The target is an Ltp family lipoprotein from Teredinibacter turnerae.

Target sequence: MKLFRVICVIRKPSLYGFSIHYLKSSIFLATFFICGCIESAPLTETQANAVKSAKLYLGQQGISRAGLIYRLSSELGEGFTLSDATTAVESLNVNWNRQAAESAREYLSVGHFSCSKLIKKLTAYPAEGFTLSEASYGAKQAGVCN

Starting minibinder: MTMREFRDALNNPEELEKLKKKFPPVDLSKLIRFLDAFFAAYGDDDDDDEDDDKRKKNKAAAKKRFDDMIDEYEKKAQ

Predicted starting complex, target first:
């Protein structure tokens, strides 16, 4: 089951036309190569700087995964490439539900928000960008939803 | 600077460039987020249909908190 899932994931990027004979040999090497690249590849200096910047945002405010990538990659923000910002954020294993709860509490510290209004705010793209699940969790933890 | 002045500067490209030079991006992000939360909570129109002294006090306190925050960040940015 799990081996087939890894193989299916590797197969997905427009490789459907590959022959099954080629797939037998190449899947074994490609599977190890892809897994090894994810695990063994160190961050570049630019990506390490993006991680440093990401930690500053995370330490000062509640922020979503998408919102953090956006702020790292926008010209108004830090100006990293989308690829480097994404790699940096994914390296951190952030608890995004907790970030949503922090963000919800920050909004409520400024003024009153109903449950639906706060969830709408937390899911607002691109700056807020929490998923509905994260925003609902955060608003519930902050005490404005049942 | 005041919340109103900060908001106006965000909408003027020349003034925005000055803000970007004055504040680190993280600090600018926090100021913009507070501003967004403030207008989402209290709106642009003055709530004179709100005779609630508590809401009026909370709005004024939030406005003062923003002004104090931006003054703090300005000193840090020196």
């Amino acid at each position: 089951m799990k081996l087939f899932r890894v193989i299916c994931v590797i197969r997905k990027p427009s490789l459907y036309g590959f022959s099954i004979h080629y797939l037998k040999s190449s899947i074994f090497l490609a599977t190890f190569f892809i897994c090894g690249c994810i695990e063994s590849a160190p961050l570049t200096e630019t990506q390490a700087n993006a991680v440093k910047s990401a930690k500053l945002y995370l330490g000062q405010q509640g922020i979503s995964r998408a919102g953090l990538i956006y702020r790292l990659s926008s010209e108004l923000g830090e100006g990293f490439t989308l690829s480097d910002a994404t790699t940096a954020v994914e390296s951190l294993n952030v608890n995004w539900n907790r970030q949503a709860a922090e963000s919800a509490r920050e909004y409520l510290s400024v003024g009153h928000f109903s449950c639906s209004k706060l969830i709408k705010k937390l899911t607002a793209y691109p700056a807020e960008g929490f998923t509905l699940s994260e925003a609902s969790y955060g608003a519930k933890q902050a005490g404005v939803c049942n | 600077m005041t919340m109103r002045e900060f908001r106006d500067a965000l909408n003027n490209p020349e003034e925005l460039e000055k803000l970007k030079k004055k504040f680190p991006p993280v600090d600018l992000s926090k100021l913009i987020r507070f501003l967004d939360a403030f207008f989402a909570a209290y709106g642009d129109d003055d709530d004179d249909d709100e005779d609630d002294d508590k809401r009026k006090k909370n709005k004024a306190a939030a406005k003062k908190r923003f002004d104090d925050m931006i003054d703090e960040y300005e000193k840090k940015a020196q």

All structures and effects here come from comparing computed models, not from measurement.

The first mutant is K30M+R33D+F38E+A62Q. Binder Lys30 rests on target Gln60, Phe38 and, marginally, Ala62 meet target Val110, and Arg33 bonds to the target's Gln61, Gly62, Ser103, Glu106 and Glu128. These edits are predicted to compromise affinity severely. No reliable complex emerges, so blame is hard to assign, but an aspartate facing the target's glutamates is an obvious suspect.

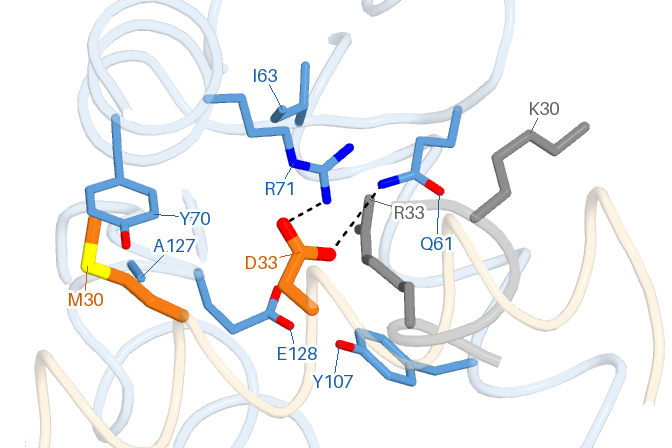
R33D and K30M near target Gln61, Arg71 and Glu128, with old side chains gray, new ones orange and target residues blue. Each close-up shows one of several predicted models, with close polar atoms joined by dashes; the discussion ignores those that don't recur across predictions.

In P25I+A37S, the original proline lies against the target's Gly77–Glu78 loop, and the alanine against target Tyr107 and Val110. The complex is likely much looser than with the current lead, still the starting design. Binder Ile25 shifts to target Tyr57, Leu76 and Glu78, while Ser37 keeps the alanine's neighbors. Losing proline's rigidity early in the third helix, or putting a hydroxyl on a nonpolar patch, could be responsible.

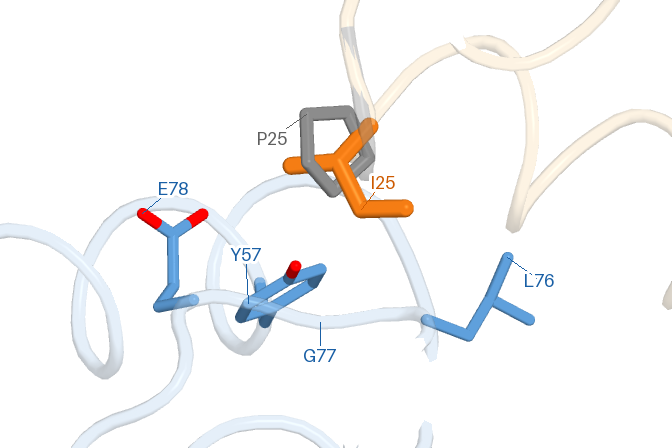
P25I beside target Tyr57, Leu76, Gly77 and Glu78.

V26F+K30L replaces binder residues that touch target Tyr57 and Gln60, respectively. Per the model, the pair probably impairs recognition badly. The phenylalanine spreads over target Leu56, Tyr57 and Gln60, the leucine meets target Gln61, and binder Pro25 leaves target Gly77. The ring may be bulky enough to displace this end of the helix.

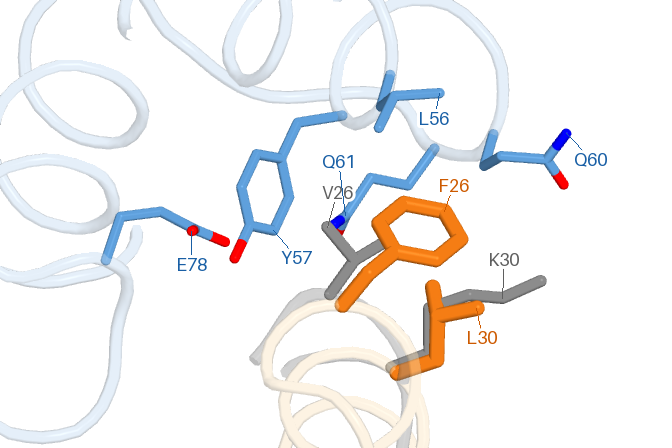
V26F and K30L with target Leu56, Tyr57, Gln60 and Gln61.

V26P+S29D changes the same valine on target Tyr57, along with a serine that hydrogen-bonds to target Gln61 and Arg71. When this mutant is modeled, the complex is stabilized, and it becomes the current lead. Binder Asp29 keeps the Gln61 bond, touches Tyr57 and forms a salt bridge with Arg71. Binder Pro26 also reaches target Leu56, and binder Asp27 and Lys30 now hydrogen-bond to target Gln60. The new charge pair is an attractive explanation, though the edits are not tested apart.

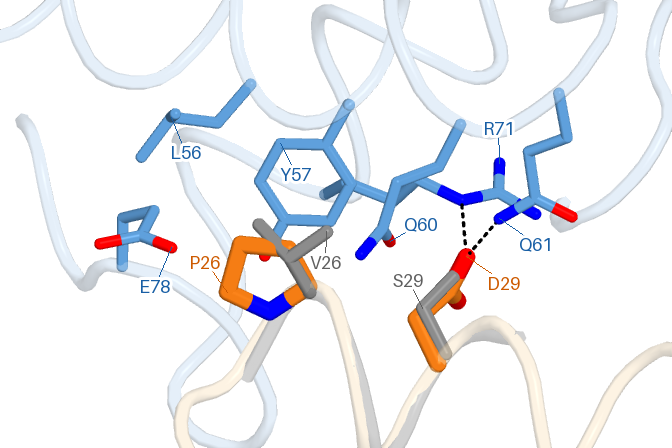
S29D and V26P among target Leu56, Tyr57, Gln61 and Arg71.

D27Y+Y73Q alters that newly bonded aspartate and a binder tyrosine that only grazes target Gln60. The edits are expected to compromise affinity. Binder Tyr27 just brushes Gln60, and Gln73 makes no lasting contact. The lost hydrogen bond may account for the cost.

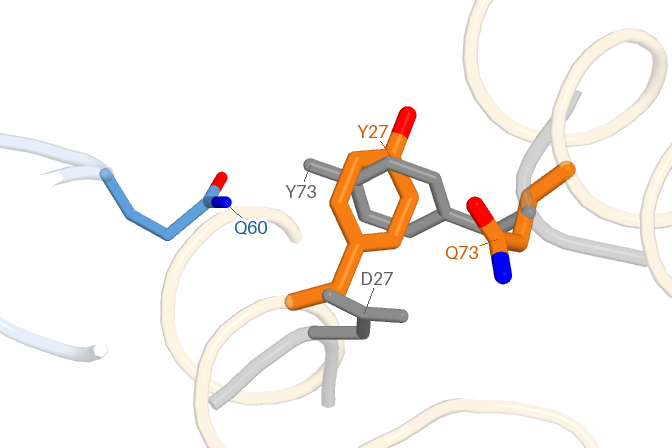
D27Y and Y73Q near target Gln60.

Next is L28R+F34H+Y42E+R65H. Binder Leu28 skims target Leu76, Phe34 and Tyr42 cover target Val110, and Tyr42 and Arg65 hydrogen-bond to the target backbone at Val110 and Ser109, respectively. The complex is likely far looser than with the current lead. The model cannot place the binder with confidence, perhaps because polar replacements strip the hydrophobic cover from Val110.

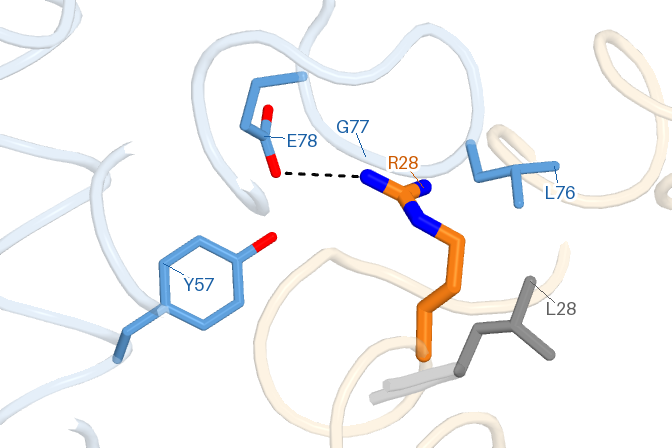
L28R near target Tyr57, Leu76, Gly77 and Glu78.

D29Y+F38H swaps the aspartate paired with target Arg71 and a phenylalanine on target Val110. Per the model, this probably impairs recognition. Binder Tyr29 reaches target Leu76 and Gly77 and hydrogen-bonds to target Ser74, but gives up the salt bridge and the Gln61 bond, while binder His38 scarcely meets Val110. The wider footprint apparently cannot repay the lost charge pairing and nonpolar contact.

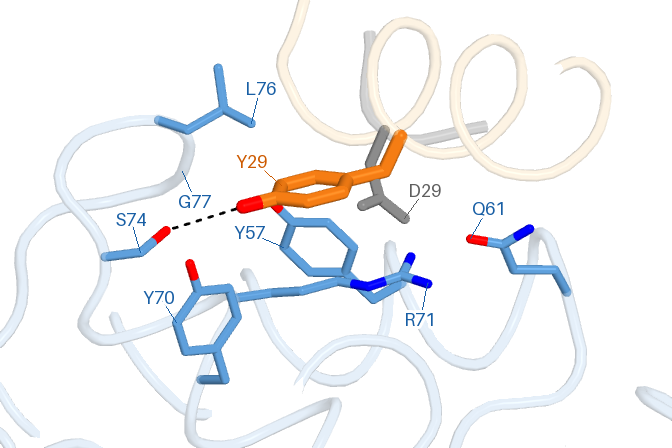
D29Y with target Tyr57, Arg71, Ser74, Leu76 and Gly77.

In P26A+R33Q, the proline sits on target Leu56 and Tyr57, and the arginine links target Gln61, Gly62, Ser103 and Glu128. The modeled complex is strongly destabilized. Binder Ala26 preserves the proline's contacts, whereas Gln33 merely leans on Gln61. That points toward the arginine, since a shorter, neutral amide cannot reproduce its salt bridge or span its partners.

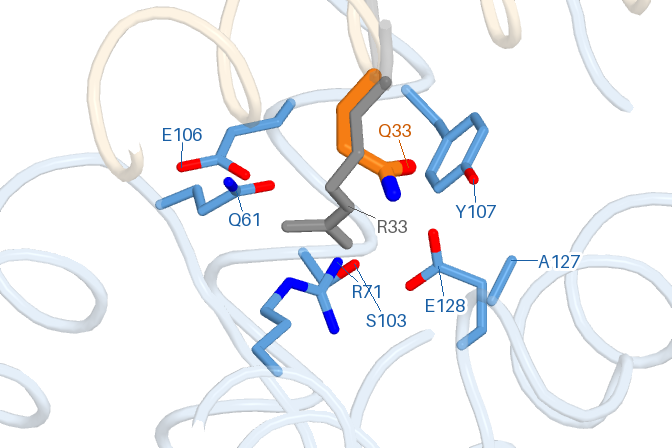
R33Q amid target Gln61, Ser103, Glu106 and Glu128.

P25Y+K30T+I32L+A40E involves the proline on target Gly77 and Glu78, the lysine bonded to target Gln60's backbone, an isoleucine grazing target Leu76, and an alanine against target Phe113 and Lys121. Predicted affinity falls sharply. No dependable binding mode is found, so contacts offer no explanation, although larger side chains at binder positions 25 and 40 might crowd the interface.

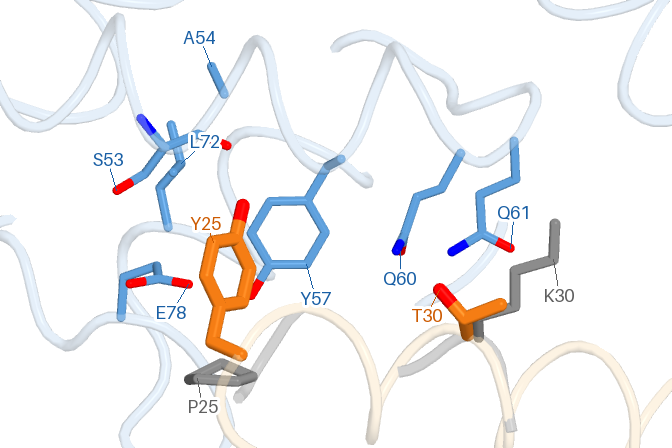
P25Y and K30T, overlaid on the current lead's pose, near target Tyr57, Gln60 and Glu78.

P25S+Y42L changes that proline again, plus the tyrosine that lies on target Val110 and Gly111 and bonds to the backbone there. The complex is likely looser than with the current lead. Binder Ser25 hydrogen-bonds to target Gly77's backbone, but Leu42 has no steady hold on the target. The new bond seems a poor trade for the packing of both rings.

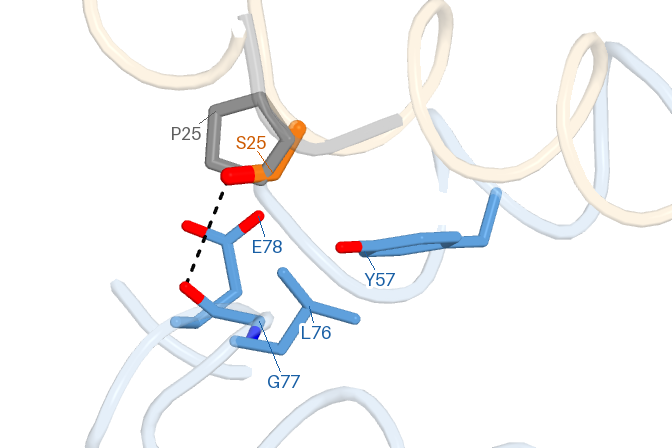
P25S beside target Tyr57, Leu76, Gly77 and Glu78.

P26E+L28K+K30R+A40Y replaces binder residues at target Leu56 and Tyr57, Leu76, Gln60, and Phe113 and Lys121, respectively. Per the model, recognition probably suffers greatly. The binder's placement becomes uncertain. A charge on the Leu56–Tyr57 patch and a large ring where alanine fitted are both plausible causes.

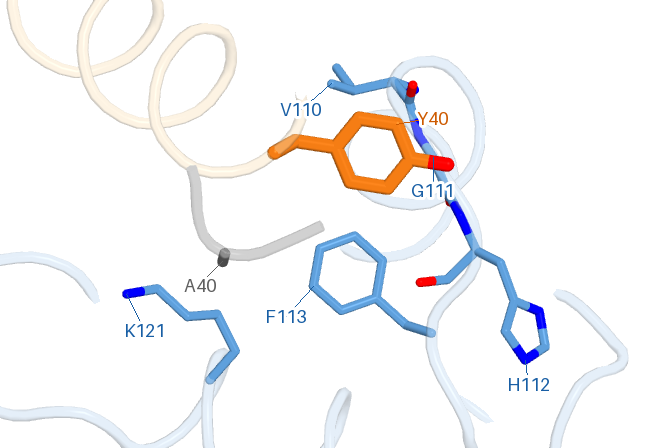
A40Y, overlaid on the current lead's pose, near target Val110, Phe113 and Lys121.

M3I+L16Y+R33K+Y42F combines two binder positions lacking stable target contact with conservative changes to the arginine reaching target Glu128 and the tyrosine on target Val110. When these are modeled, the complex is destabilized. Binder Lys33 retains the bonds to target Gln61, Gly62 and Glu128 but misses Ser103, and Phe42 stays in place without its hydrogen bond. Binder Tyr16 only brushes target Leu76, while binder Lys20, Pro25 and Phe38 shed contacts. Charge and aromaticity may not suffice without the guanidinium and hydroxyl groups.

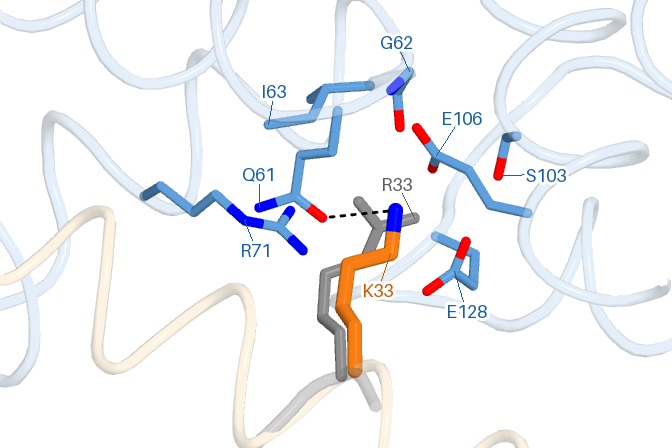
R33K with target Gln61, Gly62, Ser103 and Glu128.

K20R+D29R+K30H+R33Y edits the lysines at target Leu76 and Gln60, the aspartate paired with target Arg71, and the arginine paired with target Glu128. The edits are predicted to compromise affinity heavily. No credible arrangement results, plausibly because the native charges of both pairs are gone and binder Arg29 would repel target Arg71.

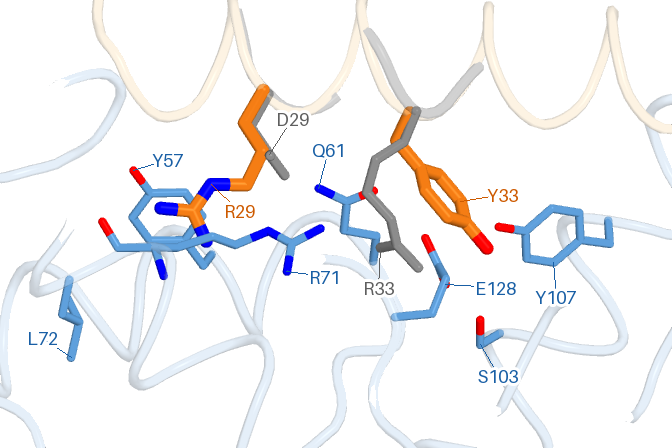
R33Y and D29R, overlaid on the current lead's pose, near target Gln61, Arg71 and Glu128.

In F38P+Y73F, the original phenylalanine contacts target Val110 and the tyrosine lies at the fringe of target Gln60. The complex is likely much looser than with the current lead. Binder Phe73 remains peripheral, Pro38 hardly reaches Val110, and binder Asp36 loses its salt bridge to target Lys121, though binder Arg33 gains one to target Glu106. Proline lacks a backbone NH, and this deep in the third helix it probably distorts the binding face.

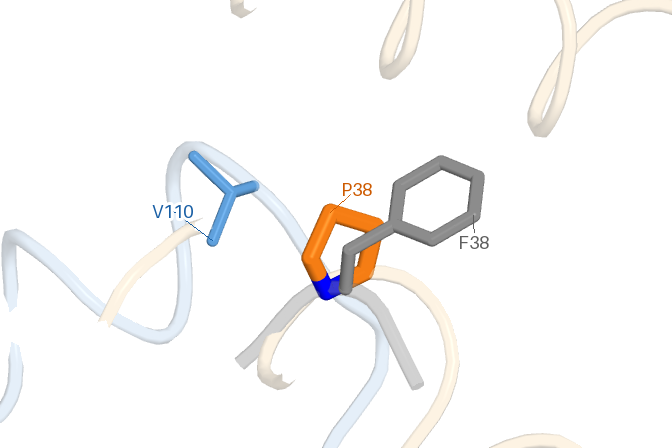
F38P next to target Val110.

R4D+P26V+A37M+Y73L changes an arginine with no stable target contact, the proline on target Leu56 and Tyr57, the alanine on target Tyr107 and Val110, and the tyrosine skimming target Gln60. Per the model, this probably enhances recognition, and the mutant becomes the current lead. Binder Met37 extends to target Glu106, which binder Arg33 now pairs with. The restored Val26 adds packing and a backbone hydrogen bond to target Gln60, whose bonds to binder Asp27 and Lys30 lapse. Binder Asp4 and Leu73 make no steady contact. Fuller packing at positions 26 and 37 may explain the gain, but neither edit is isolated.

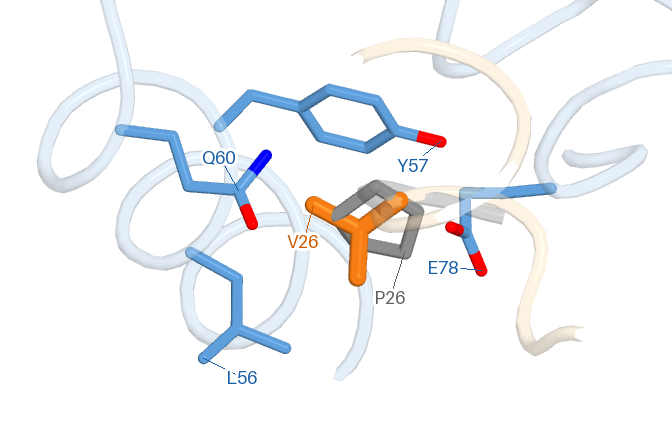
P26V against target Leu56, Tyr57 and Gln60.

K20R+R65Q replaces the lysine on target Leu76 and the arginine hydrogen-bonded to target Ser109. When this mutant is modeled, the complex is essentially unaffected, and the current lead stays. Binder Arg20 keeps Leu76 and adds a bond to target Glu75's backbone, while binder Gln65 retains only a glancing contact with Ser109. Gain and loss may cancel, or both sites may matter little.

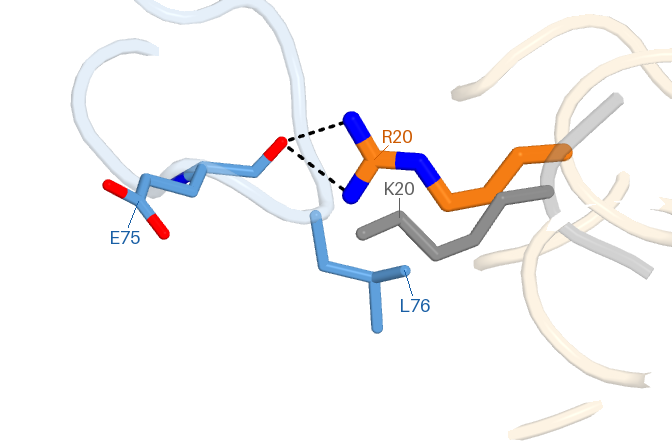
K20R beside target Glu75 and Leu76.

The best design overall is therefore R4D+S29D+A37M+Y73L relative to the start, with position 26 back at valine. Its interface is confidently modeled and predicted to be tighter than the original.

Final sequence: MTMDEFRDALNNPEELEKLKKKFPPVDLDKLIRFLDMFFAAYGDDDDDDEDDDKRKKNKAAAKKRFDDMIDELEKKAQ

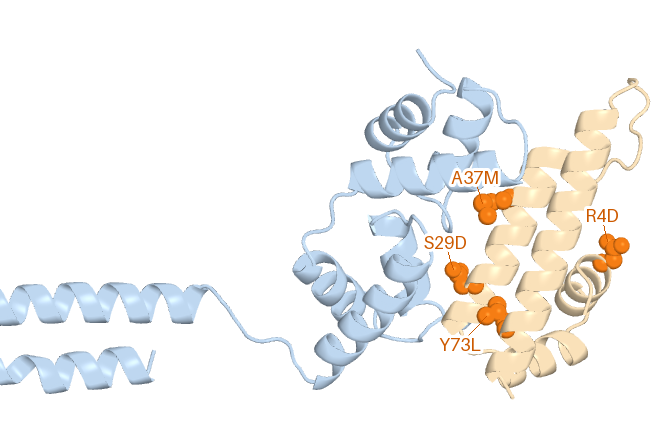
The final complex, with the target pale blue, the binder pale orange and side chains that differ from the start as orange spheres.

The predictions favor a binder whose third helix stays regular and carries a polar center between nonpolar ends, though every preference is inferred from combined edits. At the center, they favor Asp29 facing target Arg71 and Gln61, and Arg33 reaching target Ser103, Glu106 and Glu128. At one end, binder Pro25 suits the target's Gly77–Glu78 loop, and a compact valine or proline at 26 suits target Leu56 and Tyr57. At the other, the target's surface around Val110 is best met by binder Phe34, Met37, Phe38 and Tyr42, the last also bonding to the target backbone, with small Ala40 and Ala41 against target Phe113. Binder positions 20 and 65 look more forgiving. The models argue against removing or reversing the charges at 29 and 33, bulky side chains at 25, 26 or 40, polar replacements over target Val110, and proline in the middle of the binding helix.